# Side-chain changes in a minibinder for the Arabidopsis BARD1 BRCT domain

The target was the BRCT domain of BRCA1-associated RING domain protein 1 from Arabidopsis thaliana.

Target sequence: EQTPAFTKELVLCGSALSKSDKKLMESLAVRFNATISRYWNPSVTHVIASTDEKGACTRTLKVLMGILNGKWIINAAWMKASLKASQPVDEEPFEI

Starting binder sequence: MKEIILKGVSLEEVAKYYKSKGYRLEWVPQDPEEPNPAEMWVLIIGDEVEVVILVGYIKKGIVVVSVFSPKSVEEYKKKLKNTKQPDLN

Structure prediction before any mutation:
Amino acid sequence: EQTPAFTKELVLCGSALSKSDKKLMESLAVRFNATISRYWNPSVTHVIASTDEKGACTRTLKVLMGILNGKWIINAAWMKASLKASQPVDEEPFEI
Amino acid sequence: MKEIILKGVSLEEVAKYYKSKGYRLEWVPQDPEEPNPAEMWVLIIGDEVEVVILVGYIKKGIVVVSVFSPKSVEEYKKKLKNTKQPDLN
């Protein structure tokens, strides 16, 4: 196994994700040595949510706490893009 | 942000108090995968002043009150445009 070249403190918290997106998050965490948190806590860096056709995500505790604590609230597509790039990509284009 | 822990009260009692003070109450759904038996309410008084979040932990008999500053309120309002509230209440 390669030594990770992109070591960042990534703590991922999924909000209302589909089963397939949760599996994607697990794969991403393994590949990039990221932590997955099932629950909101202040160490969370990224709240990952799916959006509807209007670009809106469901208002949950995780999303609200992420917003109020200045954390990334990003579209689940960020995960697929990061896996394709073999490194975590910029969050900004995926910000909800 | 300031955090206040209230013991010996129910979430319902605390929400009633804030409602009597003119706060607008919004219920926030629990994530179905969250094993935490907490209930959550978002309370906003005057869009320009503060956001108050109440989280009740039924088994512990406590309510945690979180109060966010105007800068946090501004960012909250901006981000809120891209979220949707469930229709149930």

All structures and changes in binding described here were predicted, and none was measured.

## Step 1: F68M+S72G+N82V+Q85M

Binder F68, on strand 5, rested against target L68, which loop residue S72 only grazed. In the binder's tail, N82 paired backbones with target C57 and touched target I96, while Q85 lay against target R59.

Predicted binding was much weaker, so the starting design stayed. The variant had no reliable pose. Losing an aromatic contact while altering the tail may have loosened two attachment points at once.

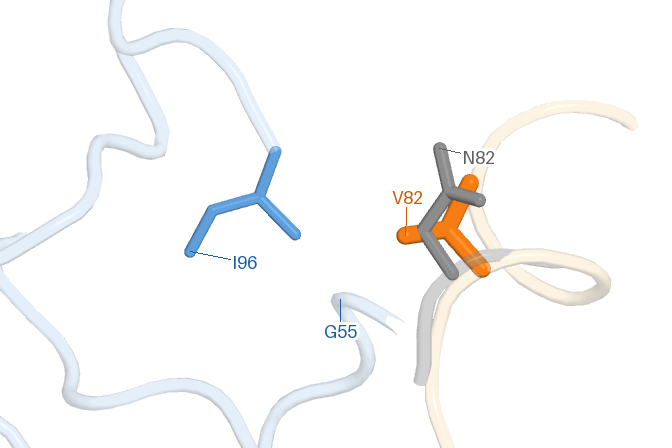
N82V beside target G55 and I96, with the old side chain gray, the new one orange and target residues blue. Only one of the repeated predictions is pictured each time, with dashes for its possible hydrogen bonds; a bond that most other predictions lack is treated as absent in the text.

## Step 2: E26Q+I53E+N82I

Binder E26, on strand 2, formed a salt bridge with target R59, and I53, on strand 4, contacted target M65 and L68. N82 held the tail against target C57 and I96.

The predicted effect was negative, and the changes were dropped. The model could not place this binder with confidence. Plausible costs were the neutralized salt bridge and a carboxylate facing hydrophobic side chains.

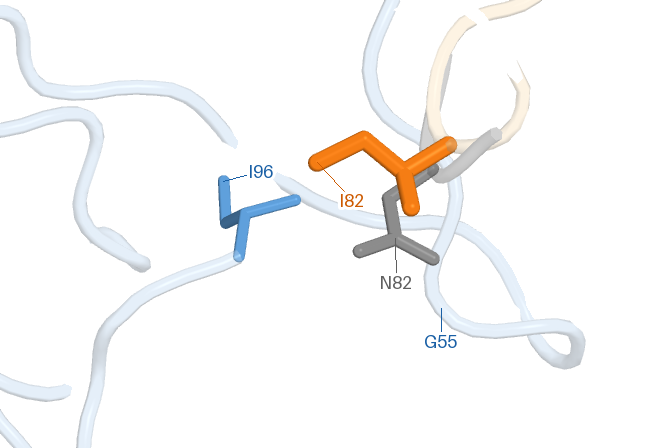
N82I with target G55 and I96.

## Step 3: P29E+E39T+V51I+V63I

Binder loop residue P29 brushed target R59, T60 and L61. Binder E39, V51 and V63, on strands 3, 4 and 5, had no lasting contact with the target.

This set was predicted to improve binding and became the best design so far. E29 only skimmed target T58, R59 and T60, and the other three still made no consistent contact. Elsewhere, binder M1 and P70 gained packing against target L68, Y76 traded packing on target L64 for a hydrogen bond to its backbone, and L80 stopped packing against target R59. The benefit may have come from a small shift in seating, though no single change could be credited.

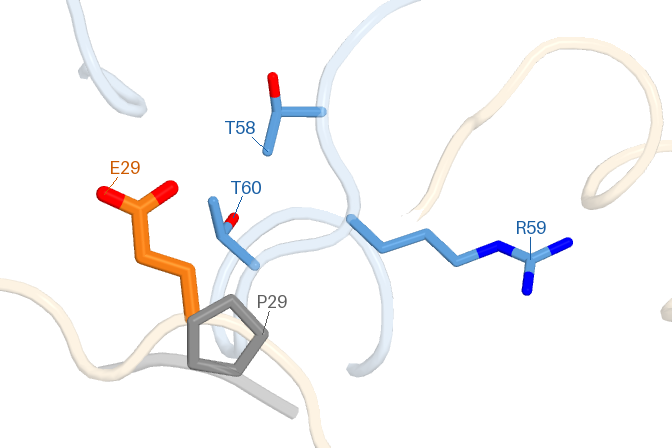
P29E near target T58, R59 and T60.

## Step 4: E29S+N82S+K84E

Binder E29 lay loosely by target T58 to T60, and N82 met target C57 and I96. Tail residue K84 touched target D52 and A56, formed a salt bridge with that aspartate, and paired backbones with target C57 and R59.

The variant was expected to be a far weaker binder and was discarded. No dependable pose emerged. Reversing the charge at position 84 probably turned attraction to target D52 into repulsion.

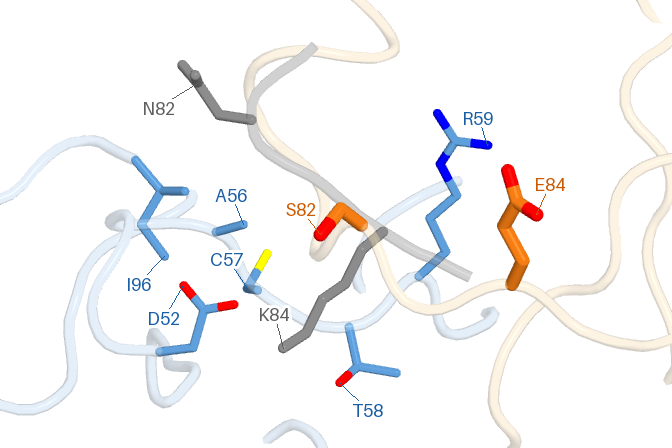
K84E+N82S laid onto the earlier pose, with target D52, A56, C57, T58, R59 and I96.

## Step 5: E33D+L80W+T83E

Binder loop residue E33 formed a salt bridge with target K22. L80, on helix 2, hydrogen-bonded through its backbone to target R59. Tail residue T83 bonded to the same arginine and packed against it and target C57.

By the model, this variant was much less likely to bind, and its placement was uncertain. Aspartate may have been too short to reach target K22, while the two larger residues may have crowded target R59.

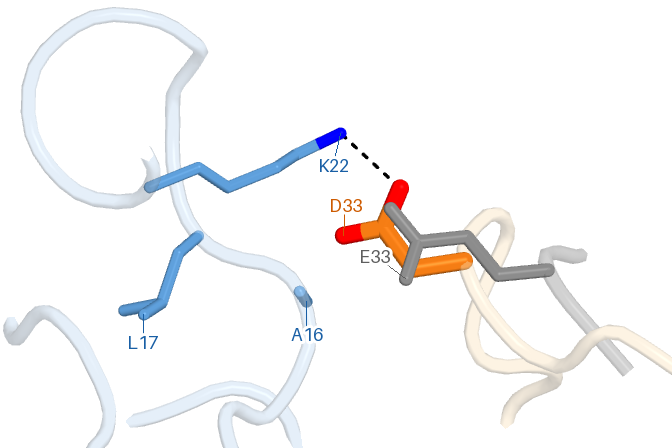
E33D with target A16, L17 and K22.

## Step 6: E29M+E33I+F68L+L80P

In the binder, E29 grazed target T58 to T60, E33 paired with target K22, F68 covered target M65 and L68, and the L80 backbone bonded to target R59.

These changes were predicted to impair binding severely, leaving no trustworthy pose. Isoleucine cannot form a salt bridge and proline tends to disrupt helices, so either could have contributed.

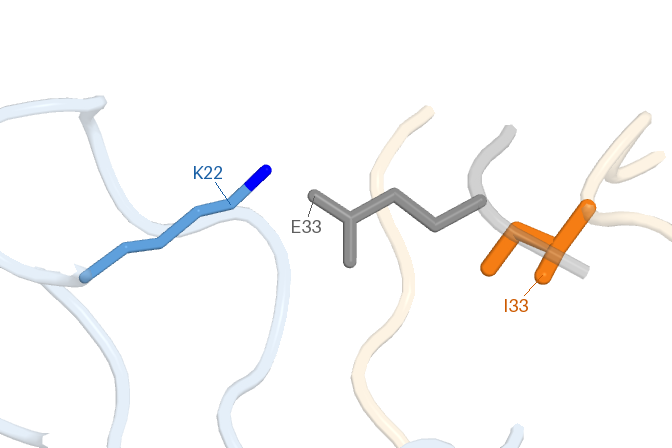
E33I superimposed on the earlier pose, beside target K22.

## Step 7: E29L+E33W+P35T+L80D

Binder P35 sat against target Y39. In the same loop, E29 lay near target T58 to T60 and E33 reached target K22. Binder L80 offered its backbone to target R59.

The predicted effect was strongly negative, and the new contacts could not be established. The loop probably suffered from losing both its charge pairing and a shape-setting proline.

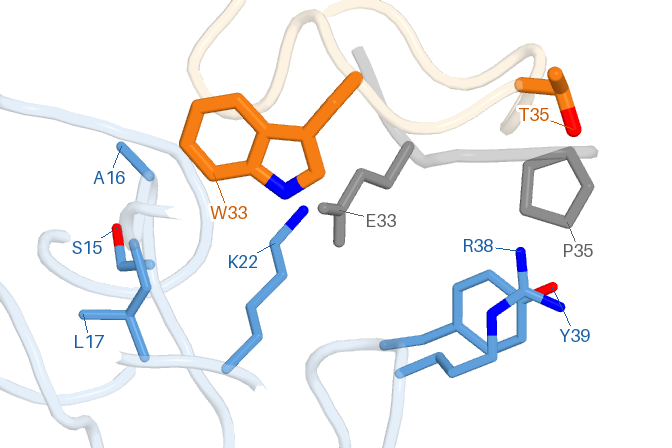
E33W+P35T on the earlier pose, with target S15, A16, L17, K22, R38 and Y39.

## Step 8: M1G+M40F+Y76H+Q85Y

Binder M1 touched target L68, M40 on strand 3 touched target L61, and Q85 brushed target R59. Binder Y76, on helix 2, packed against target I67 and L68 and bonded to the target L64 backbone.

Predicted binding was far weaker, with no well-defined pose. Glycine and histidine may have covered the hydrophobic target helix poorly, and a rigid phenylalanine may not have fitted where methionine had.

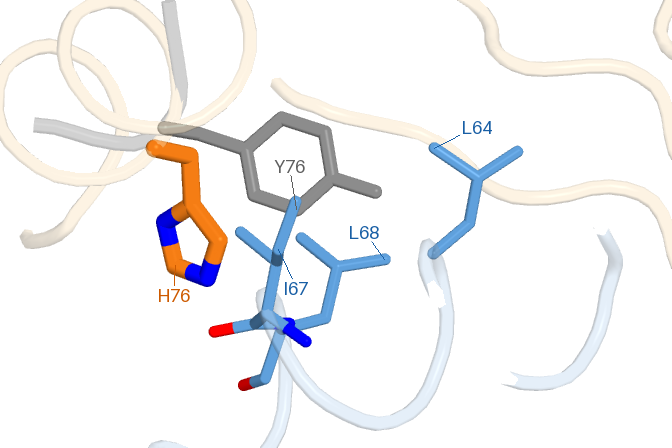
Y76H against target L64, I67 and L68.

## Step 9: V28A+F68L+Y76Q+K84R

Binder V28, on strand 2, contacted target R59, T60 and L64. Binder F68 and Y76 lay along the target helix around L68, and K84 held target D52, A56, C57 and R59.

A much weaker binder was expected from these changes. The model settled on no convincing arrangement. Arginine preserved the positive charge, so reduced hydrophobic surface at the other three positions seemed a likelier cause, although its different shape could also have mattered.

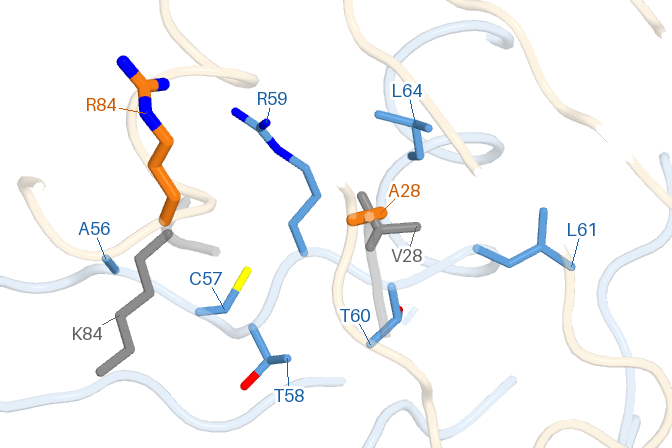
K84R+V28A with target A56 through L61, and L64.

## Step 10: P35W+S69V+T83W

Binder P35 leaned on target Y39, and S69, on strand 5, just reached target L68. Binder T83 nestled against target C57 and R59, hydrogen-bonding to the latter.

The model rated binding much less likely and gave no reliable pose. Tryptophan at position 83 removed a hydroxyl and may have been too bulky for the tail to lie close to the target.

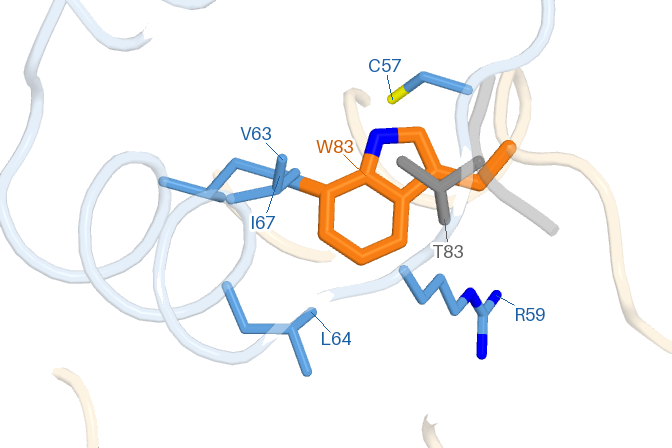
T83W among target C57, R59, V63, L64 and I67.

## Step 11: D47N+P70I+P86V

Binder loop residue D47 had no persistent target contact. Binder P70, on strand 5, touched target L68, and P86, in the tail, touched target T58.

Predicted binding was much stronger, making this the best design so far. The new residues did little directly: I70 grazed target L68, and N47 and V86 held no steady contact. However, binder W27 on strand 2 now packed against target R59 and T60 and bonded to that arginine's backbone. Binder M1 lost its packing on target L68, V28 its packing on target L64, and E26 its salt bridge to target R59. Removing two prolines may have let the binder settle differently, but the changes were not tested separately.

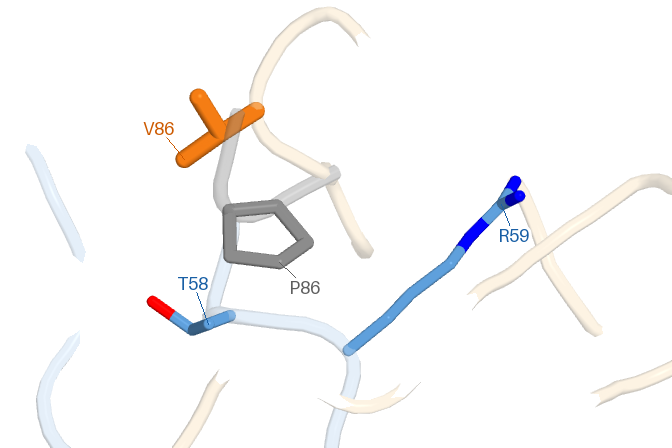
P86V beside target T58 and R59.

## Step 12: W27F+A38E+M40K+L80K

Binder W27 spanned target R59, T60, L61 and L64 and bonded to the arginine's backbone. On binder strand 3, A38 touched target L61 and M40 touched target L64. Binder L80 rested on target R59.

The predicted effect was large and negative, and the pose was unresolved. Phenylalanine lacks tryptophan's ring NH, and the new charges probably suited neither the target's leucines nor, for K80, its arginine.

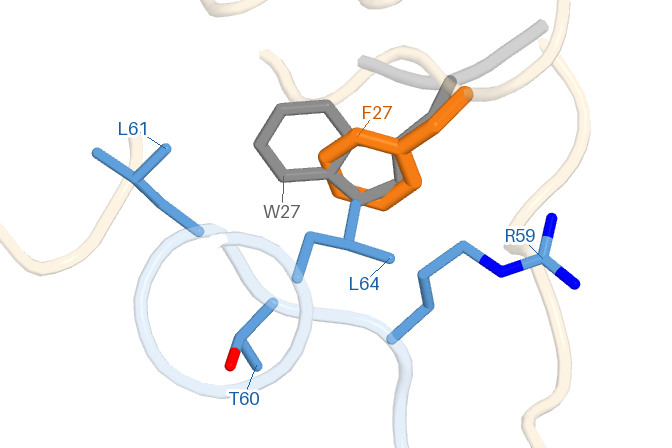
W27F with target R59, T60, L61 and L64.

## Step 13: I45D+E48D+Y57E

Binder I45, on strand 3, and E48 and Y57, on strand 4, made no regular contact with the target.

The set was predicted to impair binding greatly, and no credible pose remained. Interface contacts did not explain this. Replacing isoleucine and tyrosine with acids may have destabilized the binder's own sheet.

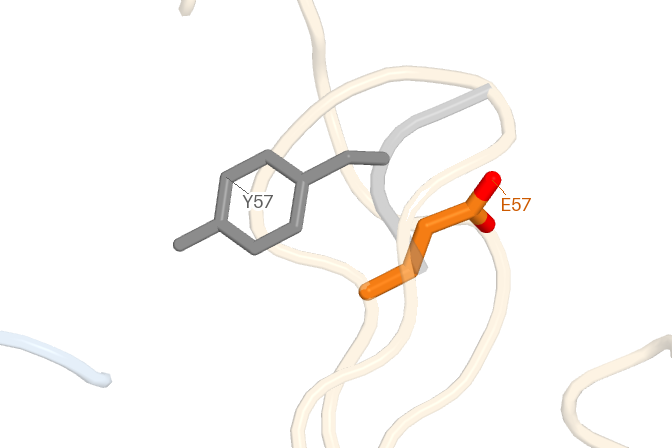
Y57E laid onto the earlier pose, with no target residue close enough to draw.

## Step 14: E33K+S66G+F68R

Binder E33 paired with target K22. On binder strand 5, S66 lightly touched target M65, and F68 packed against target M65 and L68.

Predicted binding was weaker. K33 put a positive charge near target K22, G66 made no stable contact, and R68 hydrogen-bonded to the target L68 backbone. Binder M1 gained packing on target M65 and L68, as did L80 on target I67. These additions apparently failed to offset the repulsion and the lost aromatic packing.

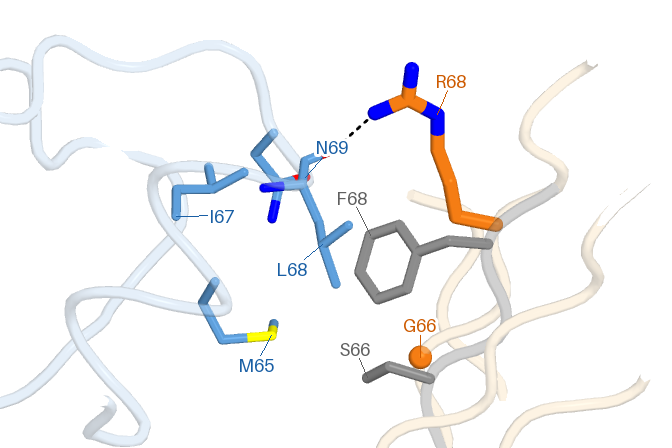
F68R+S66G beside target M65, I67, L68 and N69.

## Step 15: P35D+K79Y+L80R

Binder P35 contacted target Y39. On binder helix 2, K79 lay against target I67 and L80 against target R59.

This variant was expected to bind far more weakly. D35 formed a salt bridge with target R38 and a hydrogen bond with target Y39, and Y79 kept the contact with target I67. R80, however, sat close to target R59, and repulsion there may have outweighed the new polar contacts.

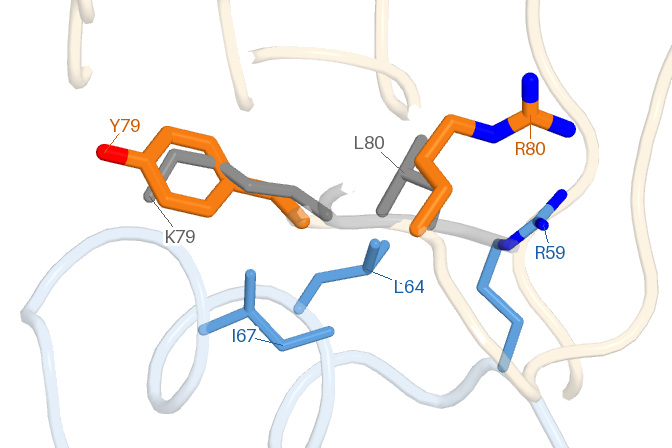
L80R+K79Y with target R59, L64 and I67.

## Step 16: E29D+E33A+F68L+K84I

Binder E29 now hydrogen-bonded to the target L61 backbone, and F68 covered target M65 and L68. Binder E33 and K84 formed salt bridges with target K22 and D52, respectively.

Binding was much less likely by the model, which found no firm placement. Removing both salt bridges was a plausible cause, perhaps compounded by smaller side chains at positions 29 and 68.

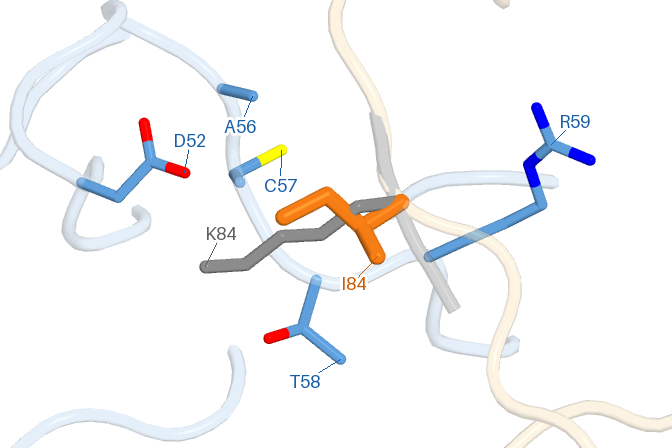
K84I near target D52, A56, C57, T58 and R59.

## Step 17: W27Y+E29L+P35V+A38I

Binder W27 lay across target R59, T60, L61 and L64, and P35 touched target Y39. Binder E29 bonded to the backbone of target L61, against which A38 packed.

The predicted effect was strongly negative. Y27 bonded to and packed against target R59 alone, L29 made only glancing contacts, and V35 lost touch with the target. I38 still met target L61, but binder E33 lost its salt bridge to target K22. Narrower aromatic coverage and a loosened loop probably shared the blame.

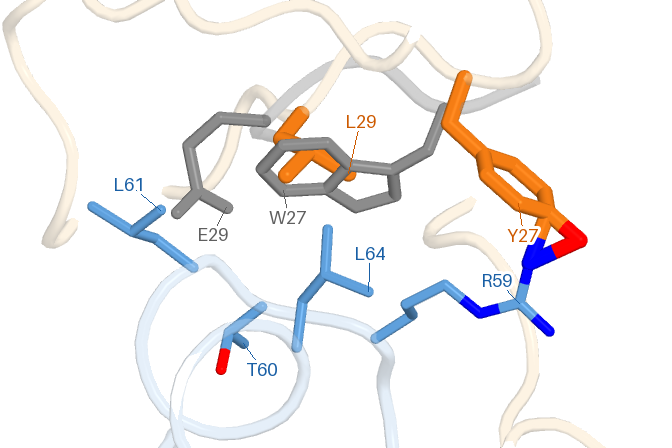
W27Y+E29L with target R59, T60, L61 and L64.

## The resulting design and what the target favored

The best design overall carried P29E+E39T+V51I+V63I from step 3 and D47N+P70I+P86V from step 11. It had a confidently modelled interface and much stronger predicted binding than the start.

Final binder sequence: MKEIILKGVSLEEVAKYYKSKGYRLEWVEQDPEEPNPATMWVLIIGNEVEIVILVGYIKKGIIVVSVFSIKSVEEYKKKLKNTKQVDLN

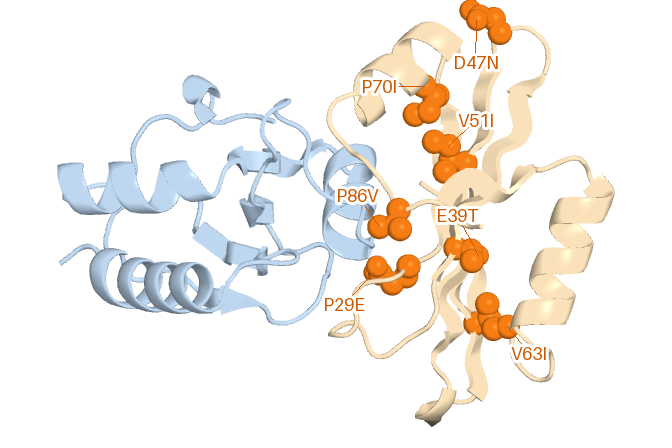
The whole final complex, with the target pale blue, the binder pale orange and side chains that differ from the start as orange spheres.

The predictions favored a binder that gripped the target loop around R59 from two sides. On one side, tryptophan at binder position 27 supplied broad packing and a hydrogen bond, with E29 bonding to the target L61 backbone nearby. On the other, binder N82 and K84 paired backbones with the loop, while uncharged L80, small polar T83 and Q85 lay against the arginine.

The target helix from L61 to L68 was best matched by hydrophobic side chains: binder A38, M40, I51, I53, V55 and aromatic F68. Complementary charges completed the interface, with binder E33 facing target K22 and binder K84 facing target D52, while binder P35 rested on target Y39.

Every step combined several changes, so these preferences were inferences. The predictions disfavored sets that put like charges near target K22, D52 or R59, charges against the hydrophobic helix, bulk at binder position 83, or acids in place of hydrophobic sheet residues. Both favorable sets left the main contact residues intact and changed peripheral positions, including prolines.